# Reading an antibody interface on a CHC2 zinc finger

The starting design is an antibody Fv that sits on a CHC2 zinc finger from Lactobacillales, touching it with all three heavy-chain (HC) CDR loops and two light-chain (LC) loops. All structures and binding effects here come from computation, not experiment.

Target sequence: MEELTEKAKTKDIVSVAESLGIKLTRTGQSYKGEWAGHDSFSFNPRKNTFDWYGRGLLGDTIDLVKTIKDVNFKGV

Starting design: VH: EVQLVESGGGLVQPGGSLRLSCAASGFTLHDYQMHWVRQAPGKGLEWVASIIPITGRLSYADSVKGRFTISADTSKNTAYLQMNSLRAEDTAVYYCARRELRGFHYWGQGTLVTVSS VL: DIQMTQSPSSLSASVGDRVTITCRASQSDDDNLAWYQQKPGKAPKLLIYSASTLASGVPSRFSGSRSGTDFTLTISSLQPEDFATYYCQQHDLYSFTFGQGTKVEIK

Predicted starting complex, target first:
């Protein structure tokens, strides 16, 4: 996770999401994401942000890594 | 059922301090983005602060930066707003809210803070 | 921070009227704008999110739309329970801003 966090500082949100195993589908100028049974992710490559609608979480590339780390650590 | 209950409001002198609590039930607070929003008497809504407990990201309105601190205690399922160096213009009802689906879907009923000599 | 200009600040209307409230953002942005209703002594209630999506339990007479940086809340046929104050809200990554509010009063 620390290595992924360091990579996230210099990468775009789409590249980081793919590195984390998030399955992306293009929707206009954004991407929809699916990961571990969750399908309410949206990725904005222009702003370099994600929005996890179901949890109301907004963030940048670093926040995405921390979010995925937290869910994986909890085992769900 | 999702519920948010604010507490800790009261009368305080300018320059004083106060800590507000937002007790959450029906969900795990750690998993959601939480907000404080205030409303001065007869005035509009003003966003104050947010916390994303999962990432540790904190955000503040310019009007409160350096004076207010938002935090969360996962073991108590409670968010807090520590308010220092209080001013008369901080007088307001303070609401906590949970964000999901791109909106503040759940609100508490508010707690009144009065800053007066 | 995104600056919001909400208009009008107040309006008077009759039951059955079509009411339109506008919120102008200072920046061109995506559809991350929400609308809230607030009655005296009560917490705000979410009406619209993502500019045009109706929140659960909100009557279909409420709608939201966007044209550039102009966002509009429309009440197609005003009902007695719709007399309230309405706020728009937008955000960037971490900062959230409410409009100044529009008080809808009975004529």
């Amino acid at each position: 996770m620390e290595e992924l966090t360091e990579k996230a500082k210099t990468k775009d949100i789409v590249s980081v999401a793919e590195s984390l195993g998030i399955k992306l589908t293009r929707t206009g100028q954004s991407y929809k994401g699916e990961w571990a049974g969750h399908d309410s992710f949206s990725f904005n490559p222009r702003k370099n942000t994600f929005d996890w609608y179901g949890r109301g979480l907004l963030g940048d590339t670093i926040d995405l890594v921390k979010t995925i780390k937290d869910v994986n650590f909890k085992g769900v | 059922e999702v519920q948010l209950v604010e507490s800790g409001g009261g009368l305080v002198q300018p320059g004083g301090s106060l800590r507000l609590s937002c007790a959450a039930s029906g969900f795990t607070l750690h998993d959601y983005q939480m907000h404080w929003v205030r409303q001065a008497p007869g005035k509009g809504l003003e966003w104050v602060a947010s916390i994303i407990p999962i990432t540790g990201r904190l955000s503040y309105a310019d009007s409160v930066k350096g004076r207010f601190t938002i935090s969360a205690d996962t073991s108590k399922n409670t968010a807090y707003l520590q308010m220092n160096s209080l001013r008369a213009e901080d007088t307001a009802v303070y609401y906590c809210a949970r964000r999901e689906l791109r909106g503040f879907h759940y609100w508490g009923q508010g707690t009144l803070v009065t800053v007066s000599s | 921070d995104i600056q919001m200009t909400q208009s009008p600040s107040s309006l008077s209307a009759s039951v059955g009227d079509r009411v339109t409230i506008t919120c102008r953002a200072s920046q061109s942005d995506d559809d991350n704008l929400a609308w809230y209703q607030q009655k005296p002594g009560k917490a705000p209630k979410l009406l619209i999110y993502s500019a045009s999506t109706l929140a659960s339990g909100v009557p279909s007479r409420f709608s939201g739309s966007r044209s550039g940086t102009d966002f509009t809340l429309t009440i197609s046929s005003l009902q007695p329970e719709d007399f309230a104050t309405y706020y728009c809200q937008q955000h960037d990554l971490y900062s959230f801003t409410f409009g100044q509010g529009t008080k809808v009063e009975i004529k």

Numbering runs sequentially along each chain, without an antibody numbering scheme. Binder residues are marked HC or LC, and unmarked residues belong to the target.

At the centre, HC Arg99 and HC Arg102 form salt bridges with Asp51, HC Leu101 lies against Tyr53, and LC His91 rests on Leu58. Around them, HC Arg57 pairs with Asp60 and Asp63, HC Asp31 with Lys74, and LC Asp29 and LC Asp30 with Lys47. Each mutant is compared with the parent sequence, the best design up to that point.

## 1. Is HC Ile54→Leu predicted to make the binder less effective?

Result: No, more effective. In CDR-H2, isoleucine touches the helical Asp70, while leucine reaches Thr67 too. Moving the branch outward may fit this nonpolar side chain better against the helix, although HC Arg99 loses its hydrogen bond to the Gly56 backbone. This mutant becomes the parent sequence.

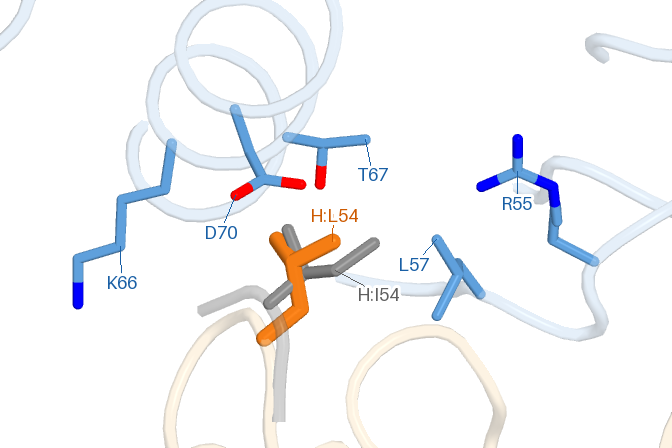
HC Ile54→Leu near Thr67 and Asp70, with the old side chain gray, the new one orange and target residues blue. Throughout, dashed lines are the polar contacts of just the one model drawn; a bond that most other predictions lack is treated as absent in the text.

## 2. Does HC Leu101→Phe + LC Phe96→Tyr compromise predicted recognition?

Result: No, predicted recognition improves. HC Phe101 keeps the backbone hydrogen bond to Tyr53 and lays its ring against Tyr53 and Gly54, where glycine leaves room for a flat group. LC Tyr96 only grazes Leu58. HC Gln33 gains a hydrogen bond to the Leu58 backbone, and HC Arg99 recovers its bond to Gly56. Neither mutation can be credited alone, and both carry forward.

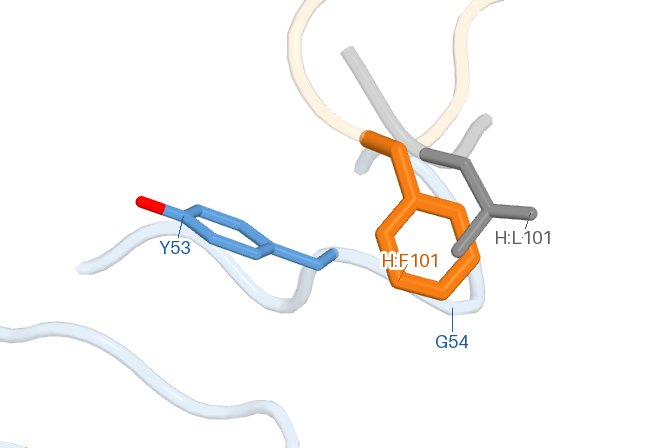
HC Leu101→Phe beside Tyr53 and Gly54.

## 3. Would HC Arg99→Gln + HC Phe101→Asn + LC Tyr94→His be expected to hurt binding?

Result: Yes, predicted binding suffers. Neutral HC Gln99 touches Gly56 but gives up the Asp51 salt bridge. HC Asn101 keeps only the backbone bond, and LC His94 loses tyrosine's hold on Leu58, Gly59 and Asp60. Any of these losses could contribute. The parent sequence stays.

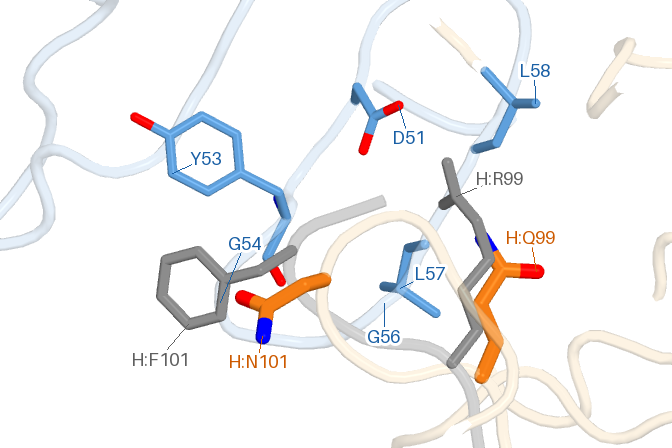
HC Arg99→Gln and HC Phe101→Asn with Asp51, Tyr53, Gly54 and Gly56.

## 4. Is HC Asp31→Trp + HC Arg57→Gly + LC Asp29→Lys modelled to bind more tightly or more loosely?

Result: Far more loosely, by prediction. HC Trp31 leans on Lys74 but cannot replace aspartate's salt bridges to it and Arg55. HC Gly57 abandons the bridges to Asp60 and Asp63, and LC Lys29 brings a positive charge where aspartate paired with Arg46 and Lys47. Breaking three charge-matched sites probably explains the drop, and the mutant is discarded.

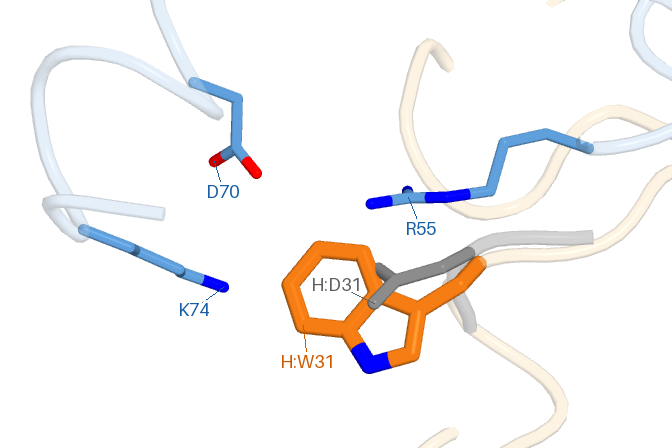
HC Asp31→Trp near Arg55, Asp70 and Lys74.

## 5. How does HC Asp31→Ser + HC Tyr32→Asp + LC Tyr96→Ala affect the computed bound state?

Result: It is strongly destabilised in the model. HC Ser31 forms neither of aspartate's salt bridges. HC Asp32 loses tyrosine's packing on Arg55 and makes no lasting contact despite its complementary charge. LC Ala96 no longer reaches Leu58. None of these carries forward.

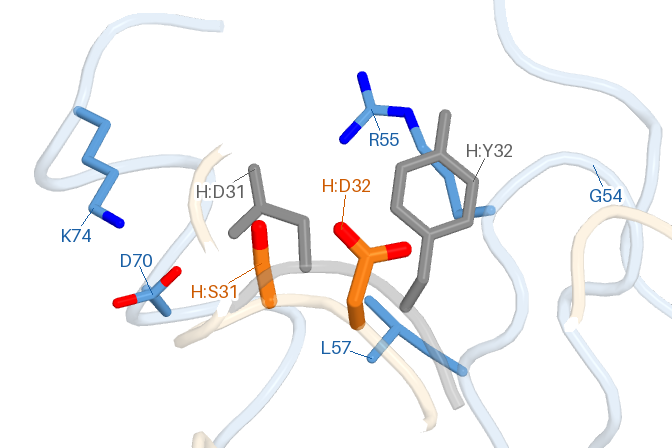
HC Asp31→Ser and HC Tyr32→Asp around Arg55 and Lys74.

## 6. Is HC Arg57→Glu + HC Arg99→Ala + LC Asp29→Asn predicted to make the binder less effective?

Result: Yes, much less effective. No reliable pose emerges, so the explanation is inferred from the parent sequence. HC Glu57 would face the like charges of Asp60 and Asp63, HC Ala99 cannot pair with Asp51, and LC Asn29 removes the charge facing Arg46 and Lys47. The mutant is set aside.

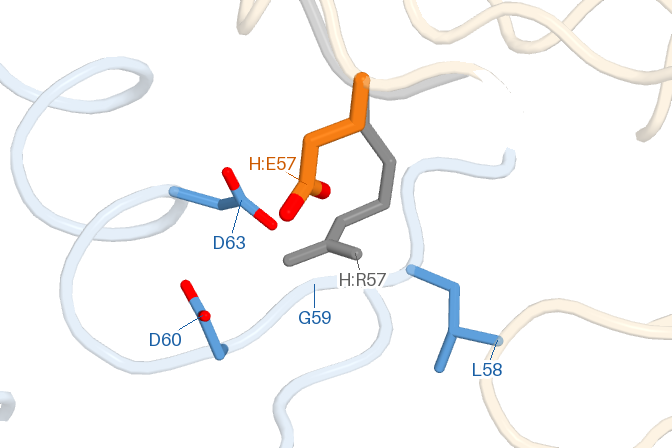
HC Arg57→Glu near Asp60 and Asp63, overlaid on the parent sequence's pose.

## 7. Does HC Tyr32→Met compromise predicted recognition?

Result: Yes, predicted recognition declines. Both side chains sit against Arg55, so the contacts do not explain the difference. An aromatic face may suit arginine's flat, charged tip better than a flexible chain does. Tyrosine stays.

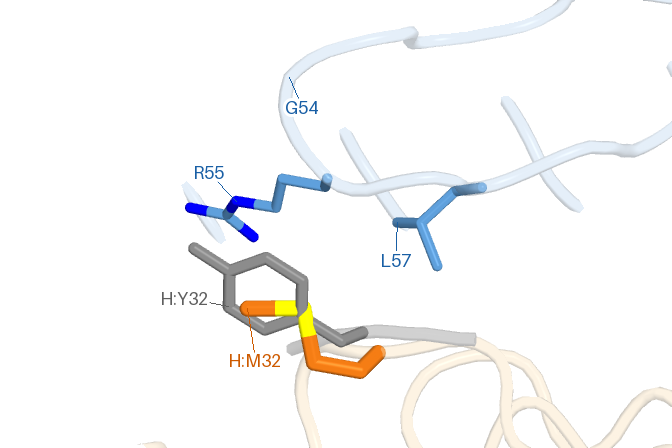
HC Tyr32→Met beside Arg55.

## 8. Would HC Leu54→Asn be expected to hurt binding?

Result: Yes, predicted binding suffers badly, and the placement becomes uncertain. Asparagine is close to leucine in size, which suggests that the spot by Thr67 and Asp70 prefers a nonpolar side chain. Even polar residues offer hydrocarbon surfaces to pack against. Leucine is retained.

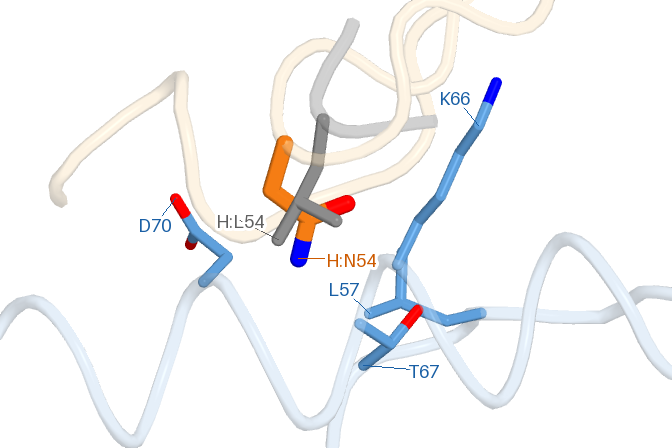
HC Leu54→Asn near Thr67 and Asp70.

## 9. Is HC Asp31→Glu + LC Asp30→Glu modelled to bind more tightly or more loosely?

Result: More loosely, by prediction. HC Glu31 keeps the Arg55 bridge and avoids the like charge of Asp70, but loses Lys74. LC Glu30 drops faint contacts with Asn44 and Lys47, and neighbouring LC Asp29 loses its Arg46 bridge. With charge unchanged, length seems to matter. Both aspartates stay.

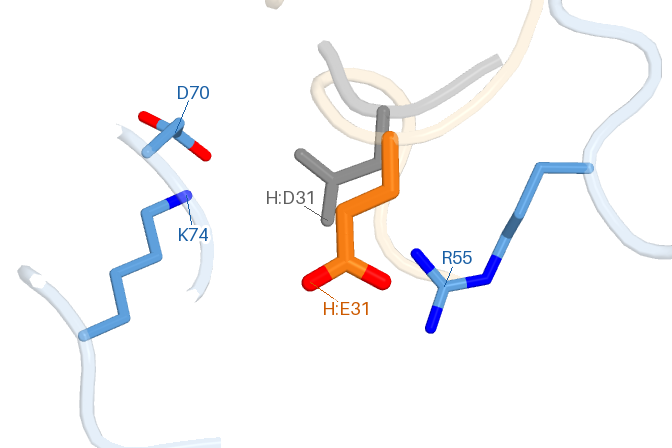
HC Asp31→Glu among Arg55, Asp70 and Lys74.

## 10. How does HC Thr55→Asp + HC Phe101→Val affect the computed bound state?

Result: It is greatly destabilised in the model, with no trustworthy pose. HC Thr55 nestles against Asp63 and Lys66, so an aspartate there might be repelled by Asp63. HC Val101 lacks the ring that covers Tyr53 and Gly54. Either could be responsible, and neither is kept.

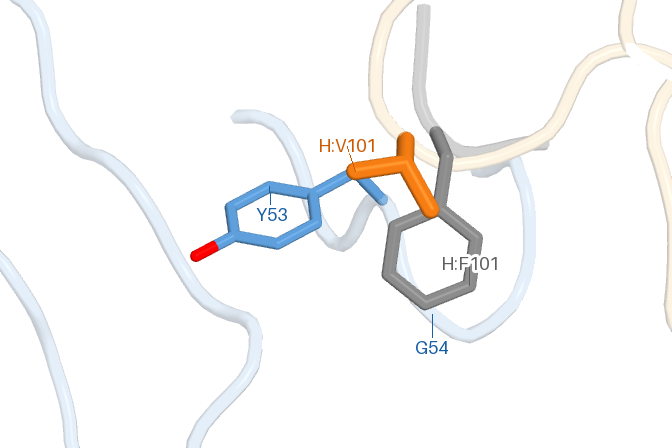
HC Phe101→Val beside Tyr53 and Gly54.

## 11. Is HC Arg99→Gln + HC Glu100→Gln predicted to make the binder less effective?

Result: Yes, far less effective. HC Gln99 loses the Asp51 bridge and the Gly56 hydrogen bond, while HC Gln100 sheds only marginal contacts. HC Gln33 also lets go of Leu58. The missing arginine is the likelier cause, though it is not tested alone. The parent sequence stands.

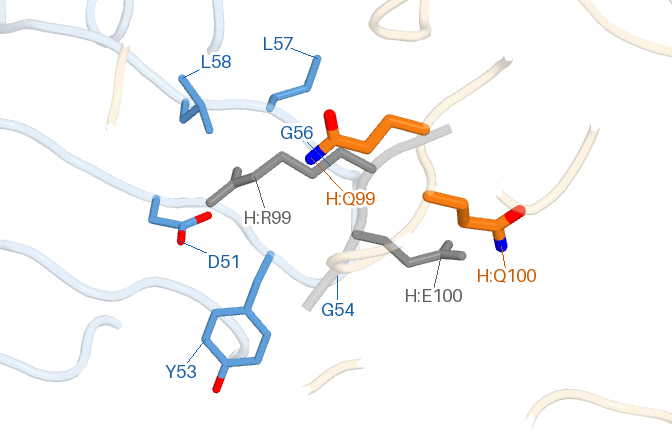
HC Arg99→Gln and HC Glu100→Gln near Asp51, Tyr53 and Gly56.

## 12. Does LC His91→Ile compromise predicted recognition?

Result: Yes, predicted recognition falls sharply, and the complex cannot be placed with confidence. Histidine rests on Leu58, so a more hydrophobic residue might seem attractive. Its flat ring or polar nitrogens may instead support a local shape that branched isoleucine cannot. Histidine stays.

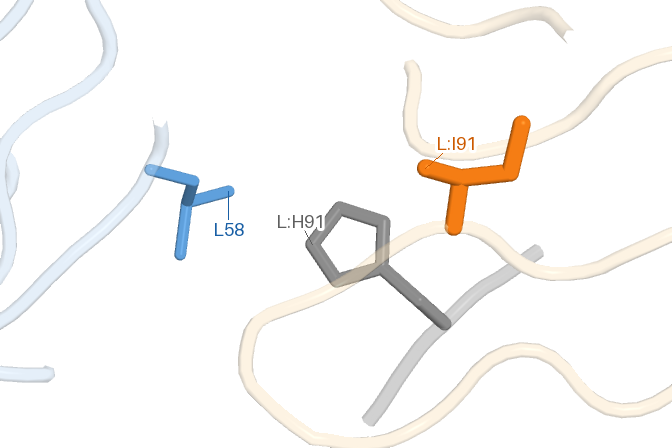
LC His91→Ile next to Leu58.

## 13. Would HC Thr55→Arg + LC Leu93→Tyr be expected to hurt binding?

Result: Yes, predicted binding suffers severely, again without a dependable pose. HC Arg55 could crowd the helix or repel Lys66. LC Tyr93 adds bulk where leucine just brushes Lys47, Thr49 and Leu58. Their effects cannot be separated, and both are dropped.

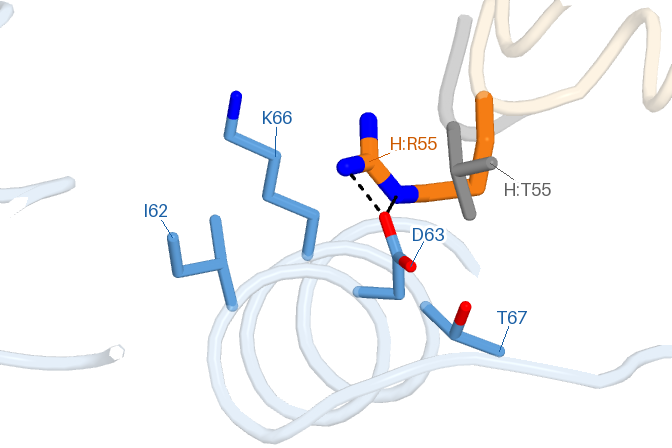
HC Thr55→Arg near Asp63 and Lys66.

## 14. Is HC Glu100→Ser modelled to bind more tightly or more loosely?

Result: Neither; it is predicted to bind about as well. Both residues merely skim Tyr53, Gly54 and Gly56, so this charge appears dispensable. LC Leu93 gains contacts while LC Tyr94 loses its own, perhaps an even trade. The parent sequence is unchanged.

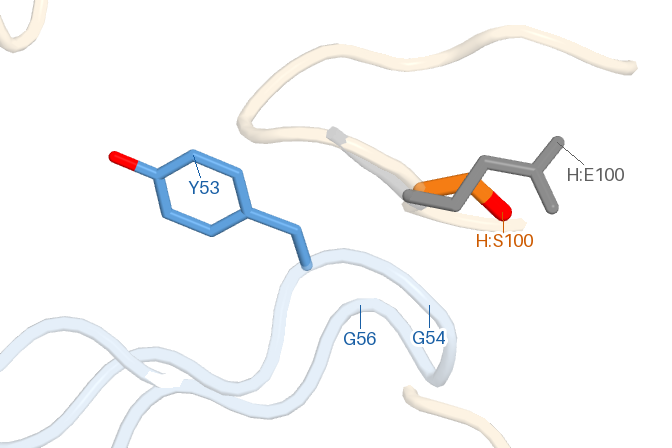
HC Glu100→Ser near Tyr53, Gly54 and Gly56.

## 15. How does HC Asp31→Glu + HC Gln33→Ala + HC Phe101→Ser affect the computed bound state?

Result: It is destabilised in the model. HC Glu31 again misses Lys74, and HC Ala33 cannot hydrogen-bond to the Leu58 backbone. HC Ser101 preserves the backbone bond to Tyr53 but loses the ring's packing. New contacts elsewhere apparently fail to compensate, so the mutant is not kept.

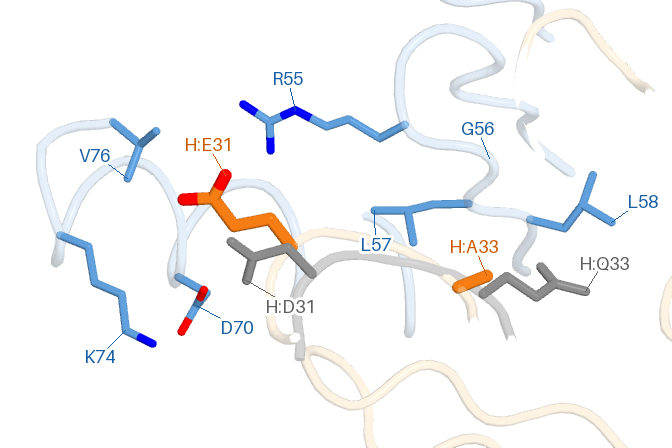
HC Asp31→Glu and HC Gln33→Ala with Arg55, Leu58 and Lys74.

## 16. Is HC Leu54→Val + LC Ser50→Gly + LC Tyr94→Phe predicted to make the binder less effective?

Result: No, more effective. LC Phe94 trades tyrosine's hydrogen bond to the Asp60 backbone for broader packing across Thr49, Leu58, Gly59 and Asp60. HC Val54 stays nonpolar and touches Asp70 but not Thr67, while LC position 50 makes no stable contact either way. HC Thr55 gains a hydrogen bond to Asp63, and HC Arg102 loses its Asp51 bridge. The phenyl ring may help, but the gain belongs to the set, which carries forward.

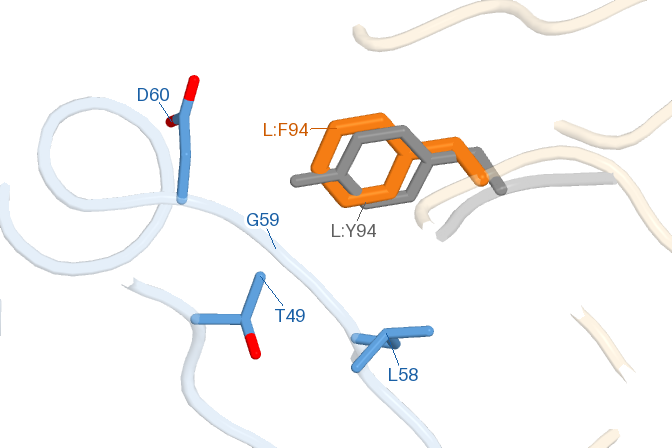
LC Tyr94→Phe beside Thr49, Leu58, Gly59 and Asp60.

## What this target wants

Mutant 16 is the best design, with a confidently modelled interface and far better predicted binding than the start. Its net changes are HC Ile54→Val + HC Leu101→Phe + LC Ser50→Gly + LC Tyr94→Phe + LC Phe96→Tyr.

Final design: VH: EVQLVESGGGLVQPGGSLRLSCAASGFTLHDYQMHWVRQAPGKGLEWVASIIPVTGRLSYADSVKGRFTISADTSKNTAYLQMNSLRAEDTAVYYCARREFRGFHYWGQGTLVTVSS VL: DIQMTQSPSSLSASVGDRVTITCRASQSDDDNLAWYQQKPGKAPKLLIYGASTLASGVPSRFSGSRSGTDFTLTISSLQPEDFATYYCQQHDLFSYTFGQGTKVEIK

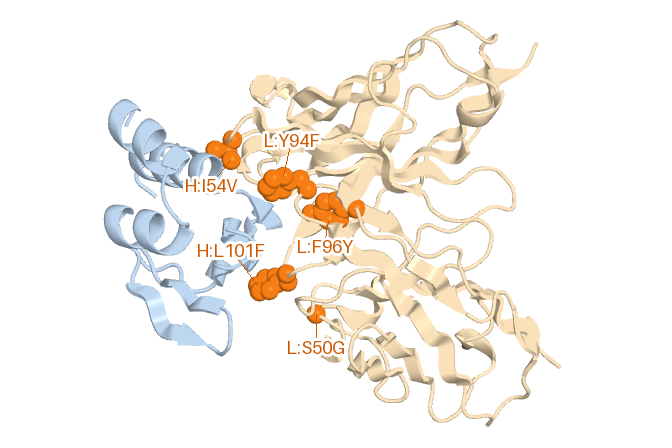
The whole final complex, with the target pale blue, the binder pale orange and side chains that differ from the start as orange spheres.

The predictions favor rings on the target's central surface: HC Phe101 over Tyr53 and Gly54, HC Tyr32 on Arg55, and LC His91 and LC Phe94 around Leu58, whose backbone binds HC Gln33. Against the helix, they favor a nonpolar residue at HC 54 and a small, neutral threonine at HC 55.

They also favor matched charges, although this evidence comes from combined mutations: HC Arg99 for Asp51, HC Arg57 for Asp60 and Asp63, HC Asp31 for Arg55 and Lys74, and LC Asp29 and LC Asp30 for the Arg46–Lys47 loop. HC 100 tolerates serine. The changes to avoid, on these predictions, are removing or reversing the paired charges, lengthening the aspartates, putting a polar residue at HC 54 or a charge at HC 55, and replacing the contacting rings with non-aromatic side chains.